# Designing an antibody Fv against a putative addiction module antidote protein from Parachlamydiaceae

Target sequence: MRKLQSYKEQLVERLKDSEYASAYLKACLDESFETNDIGVFQLAIRNVVEAHGGMTEISSKIDVNRESFYKSLSEKGNAKFFTLANAIKACGLEMDFHPIGV

Starting heavy chain (HC) and light chain (LC), each numbered sequentially: VH: EVKLHQSGAELVNPGASVKISCKAPGYAFLTNEFEWVKQRPGHGLEWIGEINTKIDYINYNEKFKDKATFTADTSSNTAYMQLSSLTSDDSAVYYCAKDYFGYWGQGTTVTVSS VL: DIELTQSPSSMYASLGERVTITCKASQDIGKFLNWFQQKPGKSPKTLIYHADNLMDGVPSRFSGSGSGQDYSLIISSLEFEDMGIYYCLQGKSKPWTFGGGTKLELK

Predicted structure:
Amino acid sequence: MRKLQSYKEQLVERLKDSEYASAYLKACLDESFETNDIGVFQLAIRNVVEAHGGMTEISSKIDVNRESFYKSLSEKGNAKFFTLANAIKACGLEMDFHPIGV
Amino acid sequence: EVKLHQSGAELVNPGASVKISCKAPGYAFLTNEFEWVKQRPGHGLEWIGEINTKIDYINYNEKFKDKATFTADTSSNTAYMQLSSLTSDDSAVYYCAKDYFGYWGQGTTVTVSS
Amino acid sequence: DIELTQSPSSMYASLGERVTITCKASQDIGKFLNWFQQKPGKSPKTLIYHADNLMDGVPSRFSGSGSGQDYSLIISSLEFEDMGIYYCLQGKSKPWTFGGGTKLELK
Repeated sequence: MRKLQSYKEQLVERLKDSEYASAYLKACLDESFETNDIGVFQLAIRNVVEAHGGMTEISSKIDVNRESFYKSLSEKGNAKFFTLANAIKACGLEMDFHPIGV
Repeated sequence: EVKLHQSGAELVNPGASVKISCKAPGYAFLTNEFEWVKQRPGHGLEWIGEINTKIDYINYNEKFKDKATFTADTSSNTAYMQLSSLTSDDSAVYYCAKDYFGYWGQGTTVTVSS
Repeated sequence: DIELTQSPSSMYASLGERVTITCKASQDIGKFLNWFQQKPGKSPKTLIYHADNLMDGVPSRFSGSGSGQDYSLIISSLEFEDMGIYYCLQGKSKPWTFGGGTKLELK
């Protein structure tokens, strides 16, 4: 598989749009379930954090160590659920549940 | 060179519709957005809009929202653009692109007969 | 909408010459600017992304620079294969917009 150019800067800029960010997180969470790899969702949250204030600001808002927070949101990280949920909330987004089949 | 594959040229009557396809090859693209662009001699390049093939996200340039309709087939990684109520002003080459215009399709020429 | 003004609109240059093409944005676009080349009858090929990053496979004689509103594409030593039209594109604010193009012809 050929490796393509990164456009991380453009992705972070697009993620400043909250509707786009919400859809992006949903897609990455679905992919995490499909692949049994939470790292996809954790990295997606890190990208949204970067777009919505950055690691320093968001880690301060949720009262966690910045370096630990960054590492937990990596592909190989092991973030606790409350860490993920609090980061999402601090970025101005919320998690919601819908019945299957509707 | 990484290239998207677009459907072939179209010669159509005024008032008709046309549907253009754009298939991304099996590379590891960074995003799931397809961008659509119109190019006419003397009018330069215009962004028509974008569609994400994996999530419910479509964004039209306001100028084209009554002209273009985007759909996608996630399983084949193919995006479609339908142009409706065609006039001579719609005669152009239409391009798709991915990864924020890092990679382009070969173009689809649409000619609306006069 | 953000307007991009390219200069010059066309130019002639000799092989080996240093060529500079400029793109001025109507507002600060934060280096969210791409450069692409289009040869006659061909599709666009992106050369530079995010103002100054070279796409893989693009010759090192191409470079980009700029920030804020003012951006440049530089060809350090013109080759015959570099003839065509060059465009800038901004990705800061939707709708995405393009410069009017710079046609580069051999003298």

All structures here, and all verdicts on whether a mutation strengthens, weakens or maintains binding, come from computation rather than measurement.

## HC Y27H, L30D, Y57W and Y100P

What happens when all three HC loops change together?

Result: Predicted affinity falls, and the candidate cannot be placed reliably on the target. In the starting design, HC L30 rests against target Y7, HC Y57 against target Y20, and HC Y100 against target Y7 and Q10; HC Y27 has no consistent partner. Disturbing several nonpolar contacts may explain the loss, but no single mutation can be blamed.

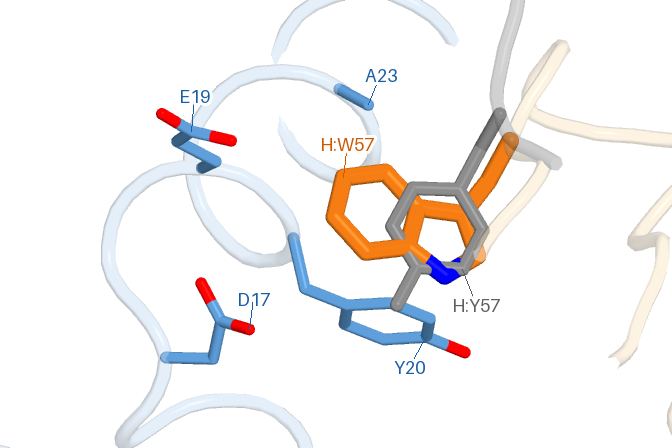
HC Y57W near target D17, E19, Y20 and A23, with the old side chain gray, the new one orange and target residues blue. Each close-up shows one of several predicted models, with close polar atoms joined by dashes; the text goes by what most predictions agree on, which may be fewer bonds.

## HC A28L with LC F32Y, M55F and W96A

How does one CDR-H1 mutation fare alongside one in each LC loop?

Result: This candidate is predicted to bind worse, with no dependable pose. Originally, LC F32 lies along target E9, Q10 and E13, while LC W96 grazes target R14; the other two positions make no regular contact. Altering either aromatic residue could be responsible.

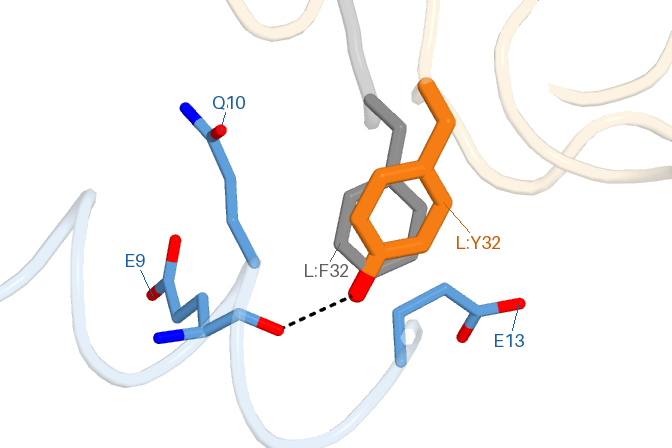
LC F32Y beside target E9, Q10 and E13.

## HC Y27F and Y100H with LC F32Y and H50Q

Do these modest changes to ring-bearing residues matter?

Result: The candidate is a poorer predicted binder, and its placement is uncertain. HC Y100 and LC F32 both normally touch target Q10, so changing them together may unsettle that patch. LC H50 only brushes target E9 beforehand.

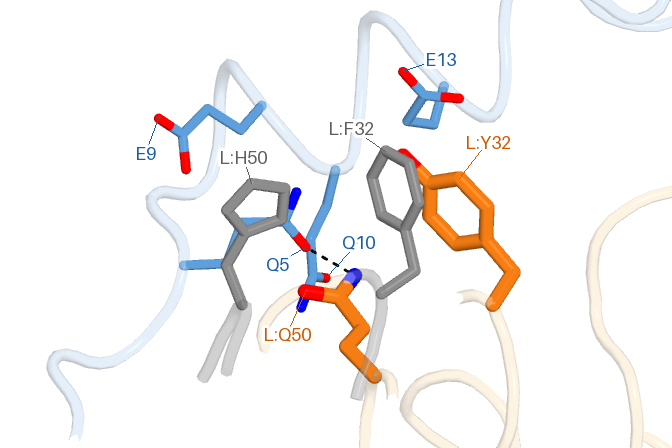
LC F32Y and H50Q with target Q5, E9, Q10 and E13.

## LC F32R and L54G

What follows from arginine in CDR-L1 and glycine in CDR-L2?

Result: The pair is predicted to be damaging. Arginine might seem suited to target E9 and E13, but no trustworthy pose emerges. Losing the flat ring of LC F32 is one possible cause; LC L54 has no regular target partner, but glycine there could loosen its loop.

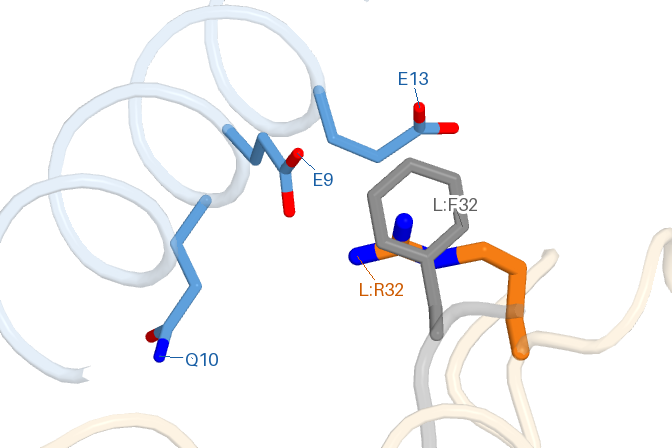
LC F32R near target E9, Q10 and E13.

## LC D56L

Does replacing a CDR-L2 charge with leucine change anything?

Result: The mutation is predicted to be tolerated, with binding about level. The aspartate has no lasting contact, whereas leucine skims target Q5, which LC Y49 now also meets. These peripheral contacts apparently add little, and the starting sequence remains the working design.

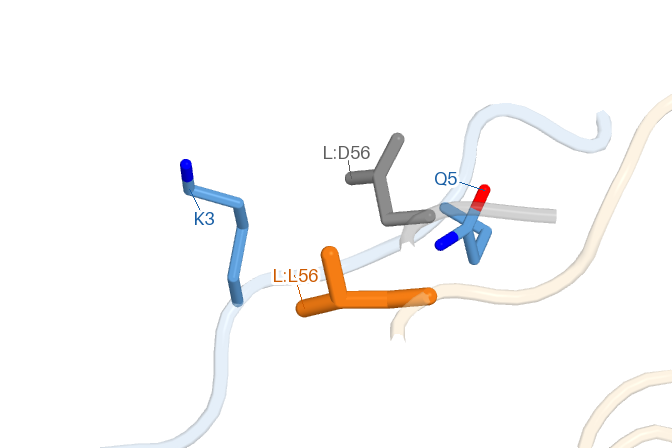
LC D56L with target K3 and Q5.

## LC G91T

What does a small polar side chain do in CDR-L3?

Result: Predicted affinity rises. Glycine scarcely reaches target Q10, but threonine hydrogen-bonds to it, with the backbone also taking part. A short hydroxyl-bearing side chain suits a glutamine amide, which probably explains the gain. LC G91T enters the working design.

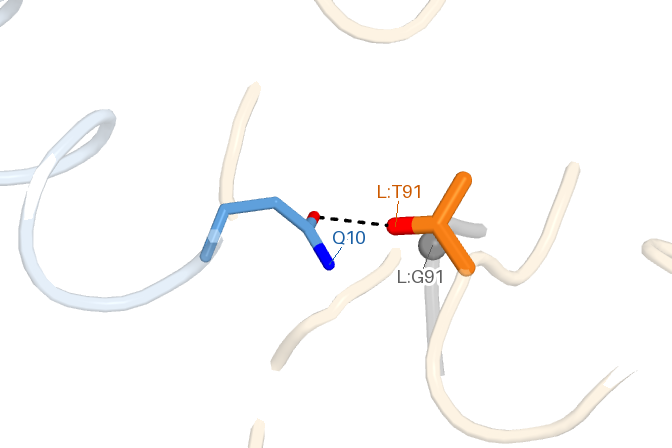
LC G91T beside target Q10.

## HC A28G and LC P95T

How does the design respond to glycine in CDR-H1 and threonine in CDR-L3?

Result: It is predicted to bind better, and both mutations are kept. Neither position previously holds the target, and only HC G28 now comes within reach, grazing target M1.

Elsewhere, HC Y100 gains hydrogen bonds to target R2 and R14, LC Y49 meets target R2, and HC E33 loses target R14 and Y20. Added loop flexibility may permit this rearrangement, but local contacts do not explain the improvement.

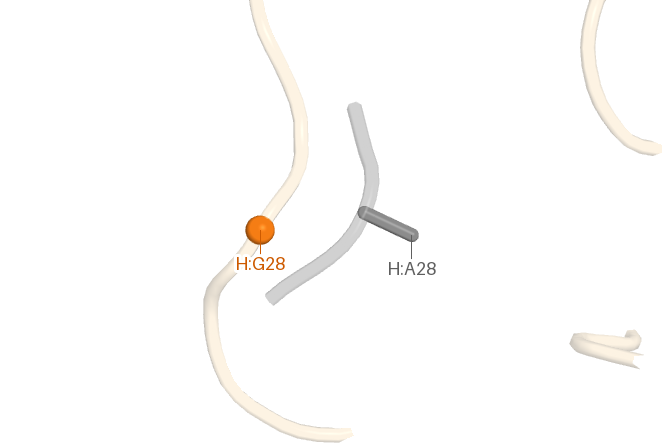
HC A28G, with the old binder laid onto the new pose and no target residue close enough to draw.

## HC G102D and LC M55E

What is the effect of adding acids to CDR-H3 and CDR-L2?

Result: The pair is predicted to be advantageous and joins the working design. Where glycine had no partner, HC D102 forms a salt bridge with target K3 and a hydrogen bond to target Y7. LC E55 trades methionine's contacts with target M1 and R2 for its own salt bridge to K3.

Pairing with this lysine plausibly outweighs the contacts that HC Y100 and LC Y49 lose at the target's N-terminus, though neither acid is tested alone.

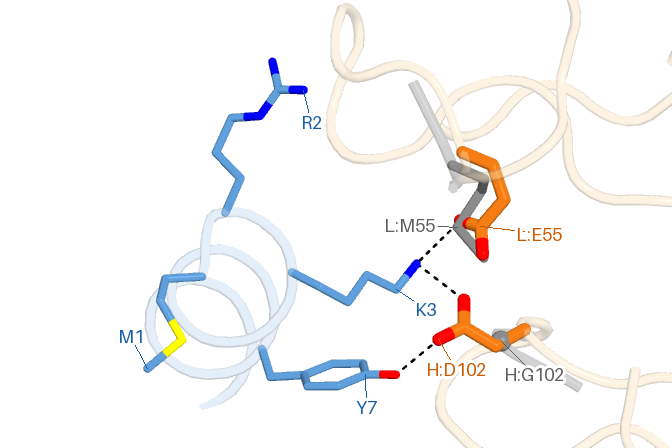
LC M55E and HC G102D with target M1, R2, K3 and Y7.

## LC F32G

What happens without a side chain at this CDR-L1 position?

Result: Predicted affinity falls sharply. Glycine gives up the ring's contacts with target E9, Q10 and E13. Hydrogen bonds from LC H50 to target E9 and LC T91 to target Q10 also disappear, suggesting that the ring supports its neighbours. New links from HC Y57 and LC K94 to target D17 do not compensate.

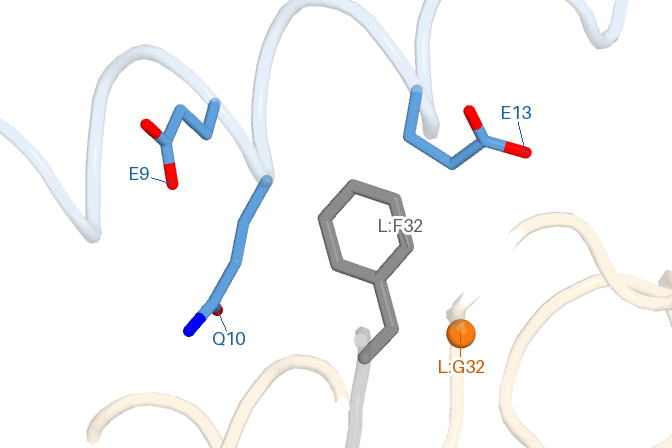
LC F32G with target E9, Q10 and E13.

## HC D102L and LC F32L

Can leucine serve in both CDR-H3 and CDR-L1?

Result: This candidate is a poorer predicted binder. HC L102 touches target K3 but cannot make the salt bridge or the hydrogen bond to target Y7. LC L32 retains only target E13. The pose shifts, and new contacts with target Y7, Q10 and L11 apparently cannot offset the losses.

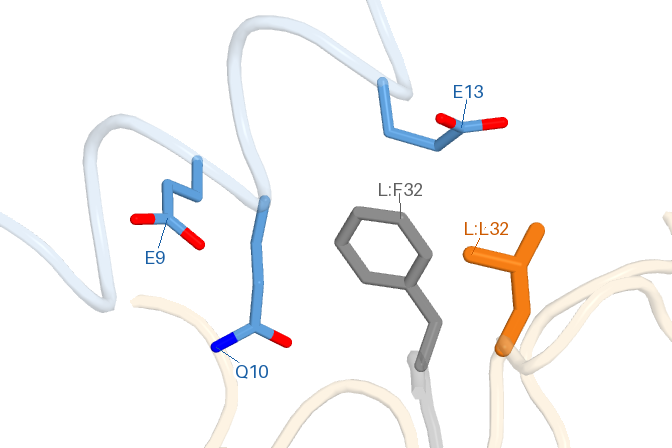
LC F32L near target E9, Q10 and E13.

## HC N32G and K54R with LC K31G and K92H

What comes of replacing an asparagine and three lysines across the loops?

Result: The candidate is predicted to bind better, so all four mutations carry forward. LC H92 replaces lysine's salt bridge to target E13 with a hydrogen bond, removing a positive charge near target K16. HC R54 loses the salt bridge to target E31 and just brushes target A27. Neither glycine position engages the target, before or after.

Meanwhile, LC H50 moves from target E9 to S6 and Q10, and HC Y57 reaches target A23. Reduced repulsion may help, but the credit cannot be divided.

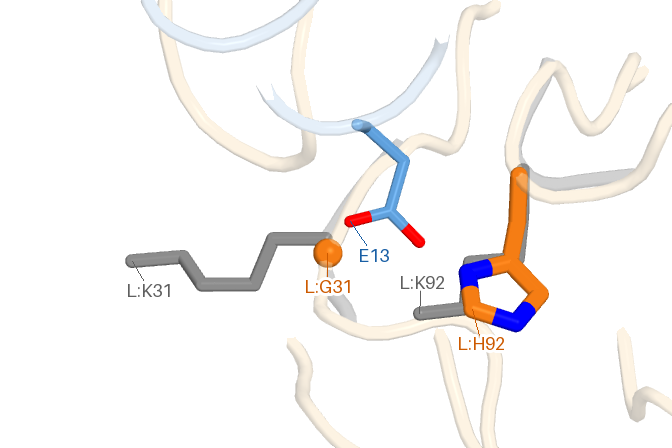
LC K92H and K31G with target E13.

## LC Y49R

Can arginine stand in for this framework tyrosine?

Result: Predicted binding is essentially unchanged, and the working design keeps tyrosine. Its ring lies against target K3 and S6, whereas arginine merely skims S6. New contacts from HC L30 to target K3 and LC H50 to target E9 may balance this and other losses.

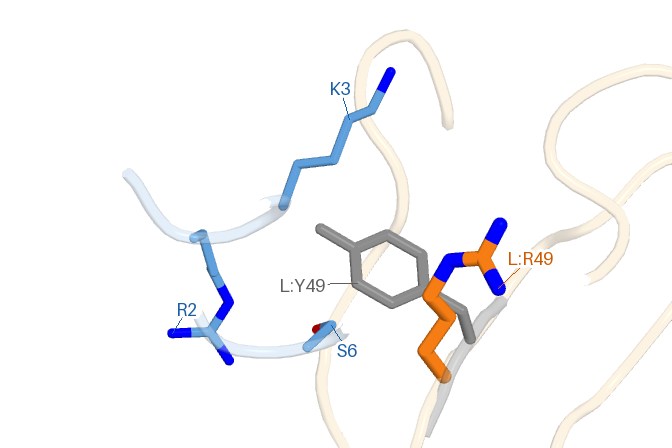
LC Y49R with target R2, K3 and S6.

## HC Y57D and Y100I

How do non-aromatic residues fare in CDR-H2 and CDR-H3?

Result: The candidate is predicted to bind much worse, and no reliable pose is found. In the working design, HC Y57 covers target E19, Y20 and A23; aspartate would offer less surface and might repel E19. Isoleucine lacks both the ring that HC Y100 sets against target Y7 and Q10 and a hydroxyl for hydrogen bonding near target R14.

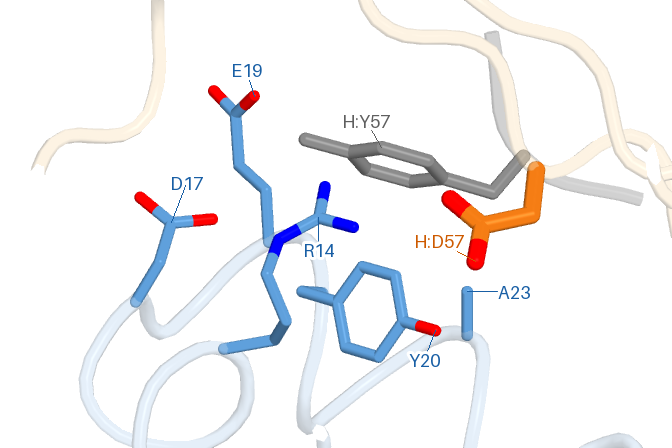
HC Y57D with target R14, D17, E19, Y20 and A23, the variant laid onto the earlier design's pose.

## HC L30Q, E50L, Y57S and D102I

What does this mix of polar and nonpolar replacements do across the HC loops?

Result: Predicted affinity drops steeply, leaving the pose unresolved. The mutations remove the acids paired with target R14 (HC E50) and K3 (HC D102), shrink the side chain beside target Y20, and make the one against target Y7 polar. Any of these could contribute.

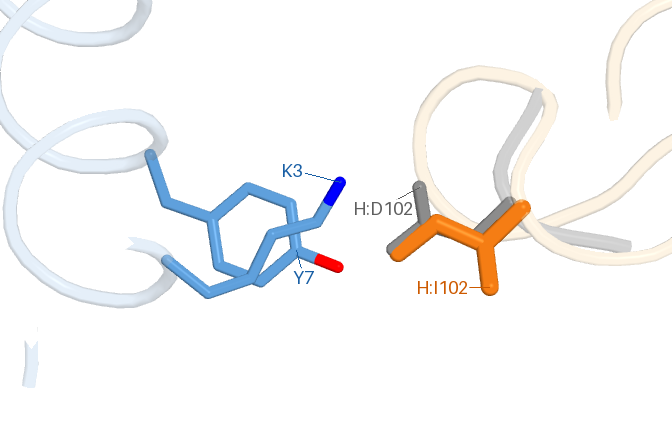
HC D102I with target K3 and Y7, the variant laid onto the earlier design's pose.

## HC I55M and D102E

Do longer side chains of similar chemistry matter in CDR-H2 and CDR-H3?

Result: Both together are predicted to be tolerated, without a clear gain, and are not kept. HC M55 preserves isoleucine's contacts with target Y20, A23 and Y24 but loses A27. HC E102 retains the bonds to target K3 and Y7. HC E33 regains target R14 and Y20, while HC Y100 and LC H50 lose hydrogen bonds.

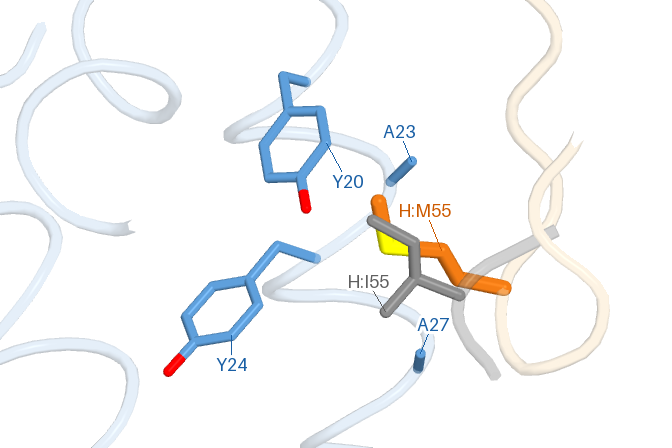
HC I55M with target Y20, A23, Y24 and A27.

## The final design

The best design overall carries HC A28G, N32G, K54R and G102D with LC K31G, M55E, G91T, K92H and P95T. It is predicted to bind far better than the start, with a confidently modelled interface.

Final sequence: VH: EVKLHQSGAELVNPGASVKISCKAPGYGFLTGEFEWVKQRPGHGLEWIGEINTRIDYINYNEKFKDKATFTADTSSNTAYMQLSSLTSDDSAVYYCAKDYFDYWGQGTTVTVSS VL: DIELTQSPSSMYASLGERVTITCKASQDIGGFLNWFQQKPGKSPKTLIYHADNLEDGVPSRFSGSGSGQDYSLIISSLEFEDMGIYYCLQTHSKTWTFGGGTKLELK

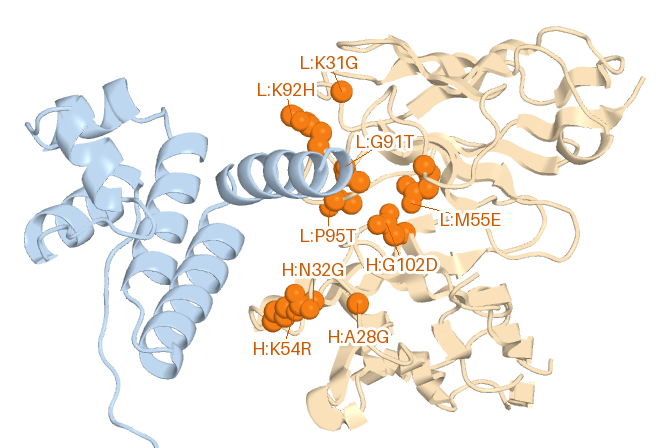
The whole final complex, with the target pale blue, the binder pale orange and side chains that differ from the start as orange spheres.

## What this target wants from a binder

Along the target's first helix, the predictions favor phenylalanine at LC 32 against E9, Q10 and E13, and threonine at LC 91 to hydrogen-bond with Q10. Single mutations support both choices. Histidines at LC 50 and 92 supply further hydrogen bonds, while HC L30 and Y100 cover target Y7.

They also favor complementary charges: aspartate or glutamate at HC 102 and glutamate at LC 55 for target K3, HC E50 for target R14, and LC K94 for target D17 and E19. The next helix, around target Y20 and A23, suits tyrosine at HC 57 and isoleucine or methionine at HC 55.

The predictions argue against stripping the ring from LC 32. They also discourage replacing HC Y57 or Y100, or making the acids nonpolar, although that evidence comes only from combined mutations.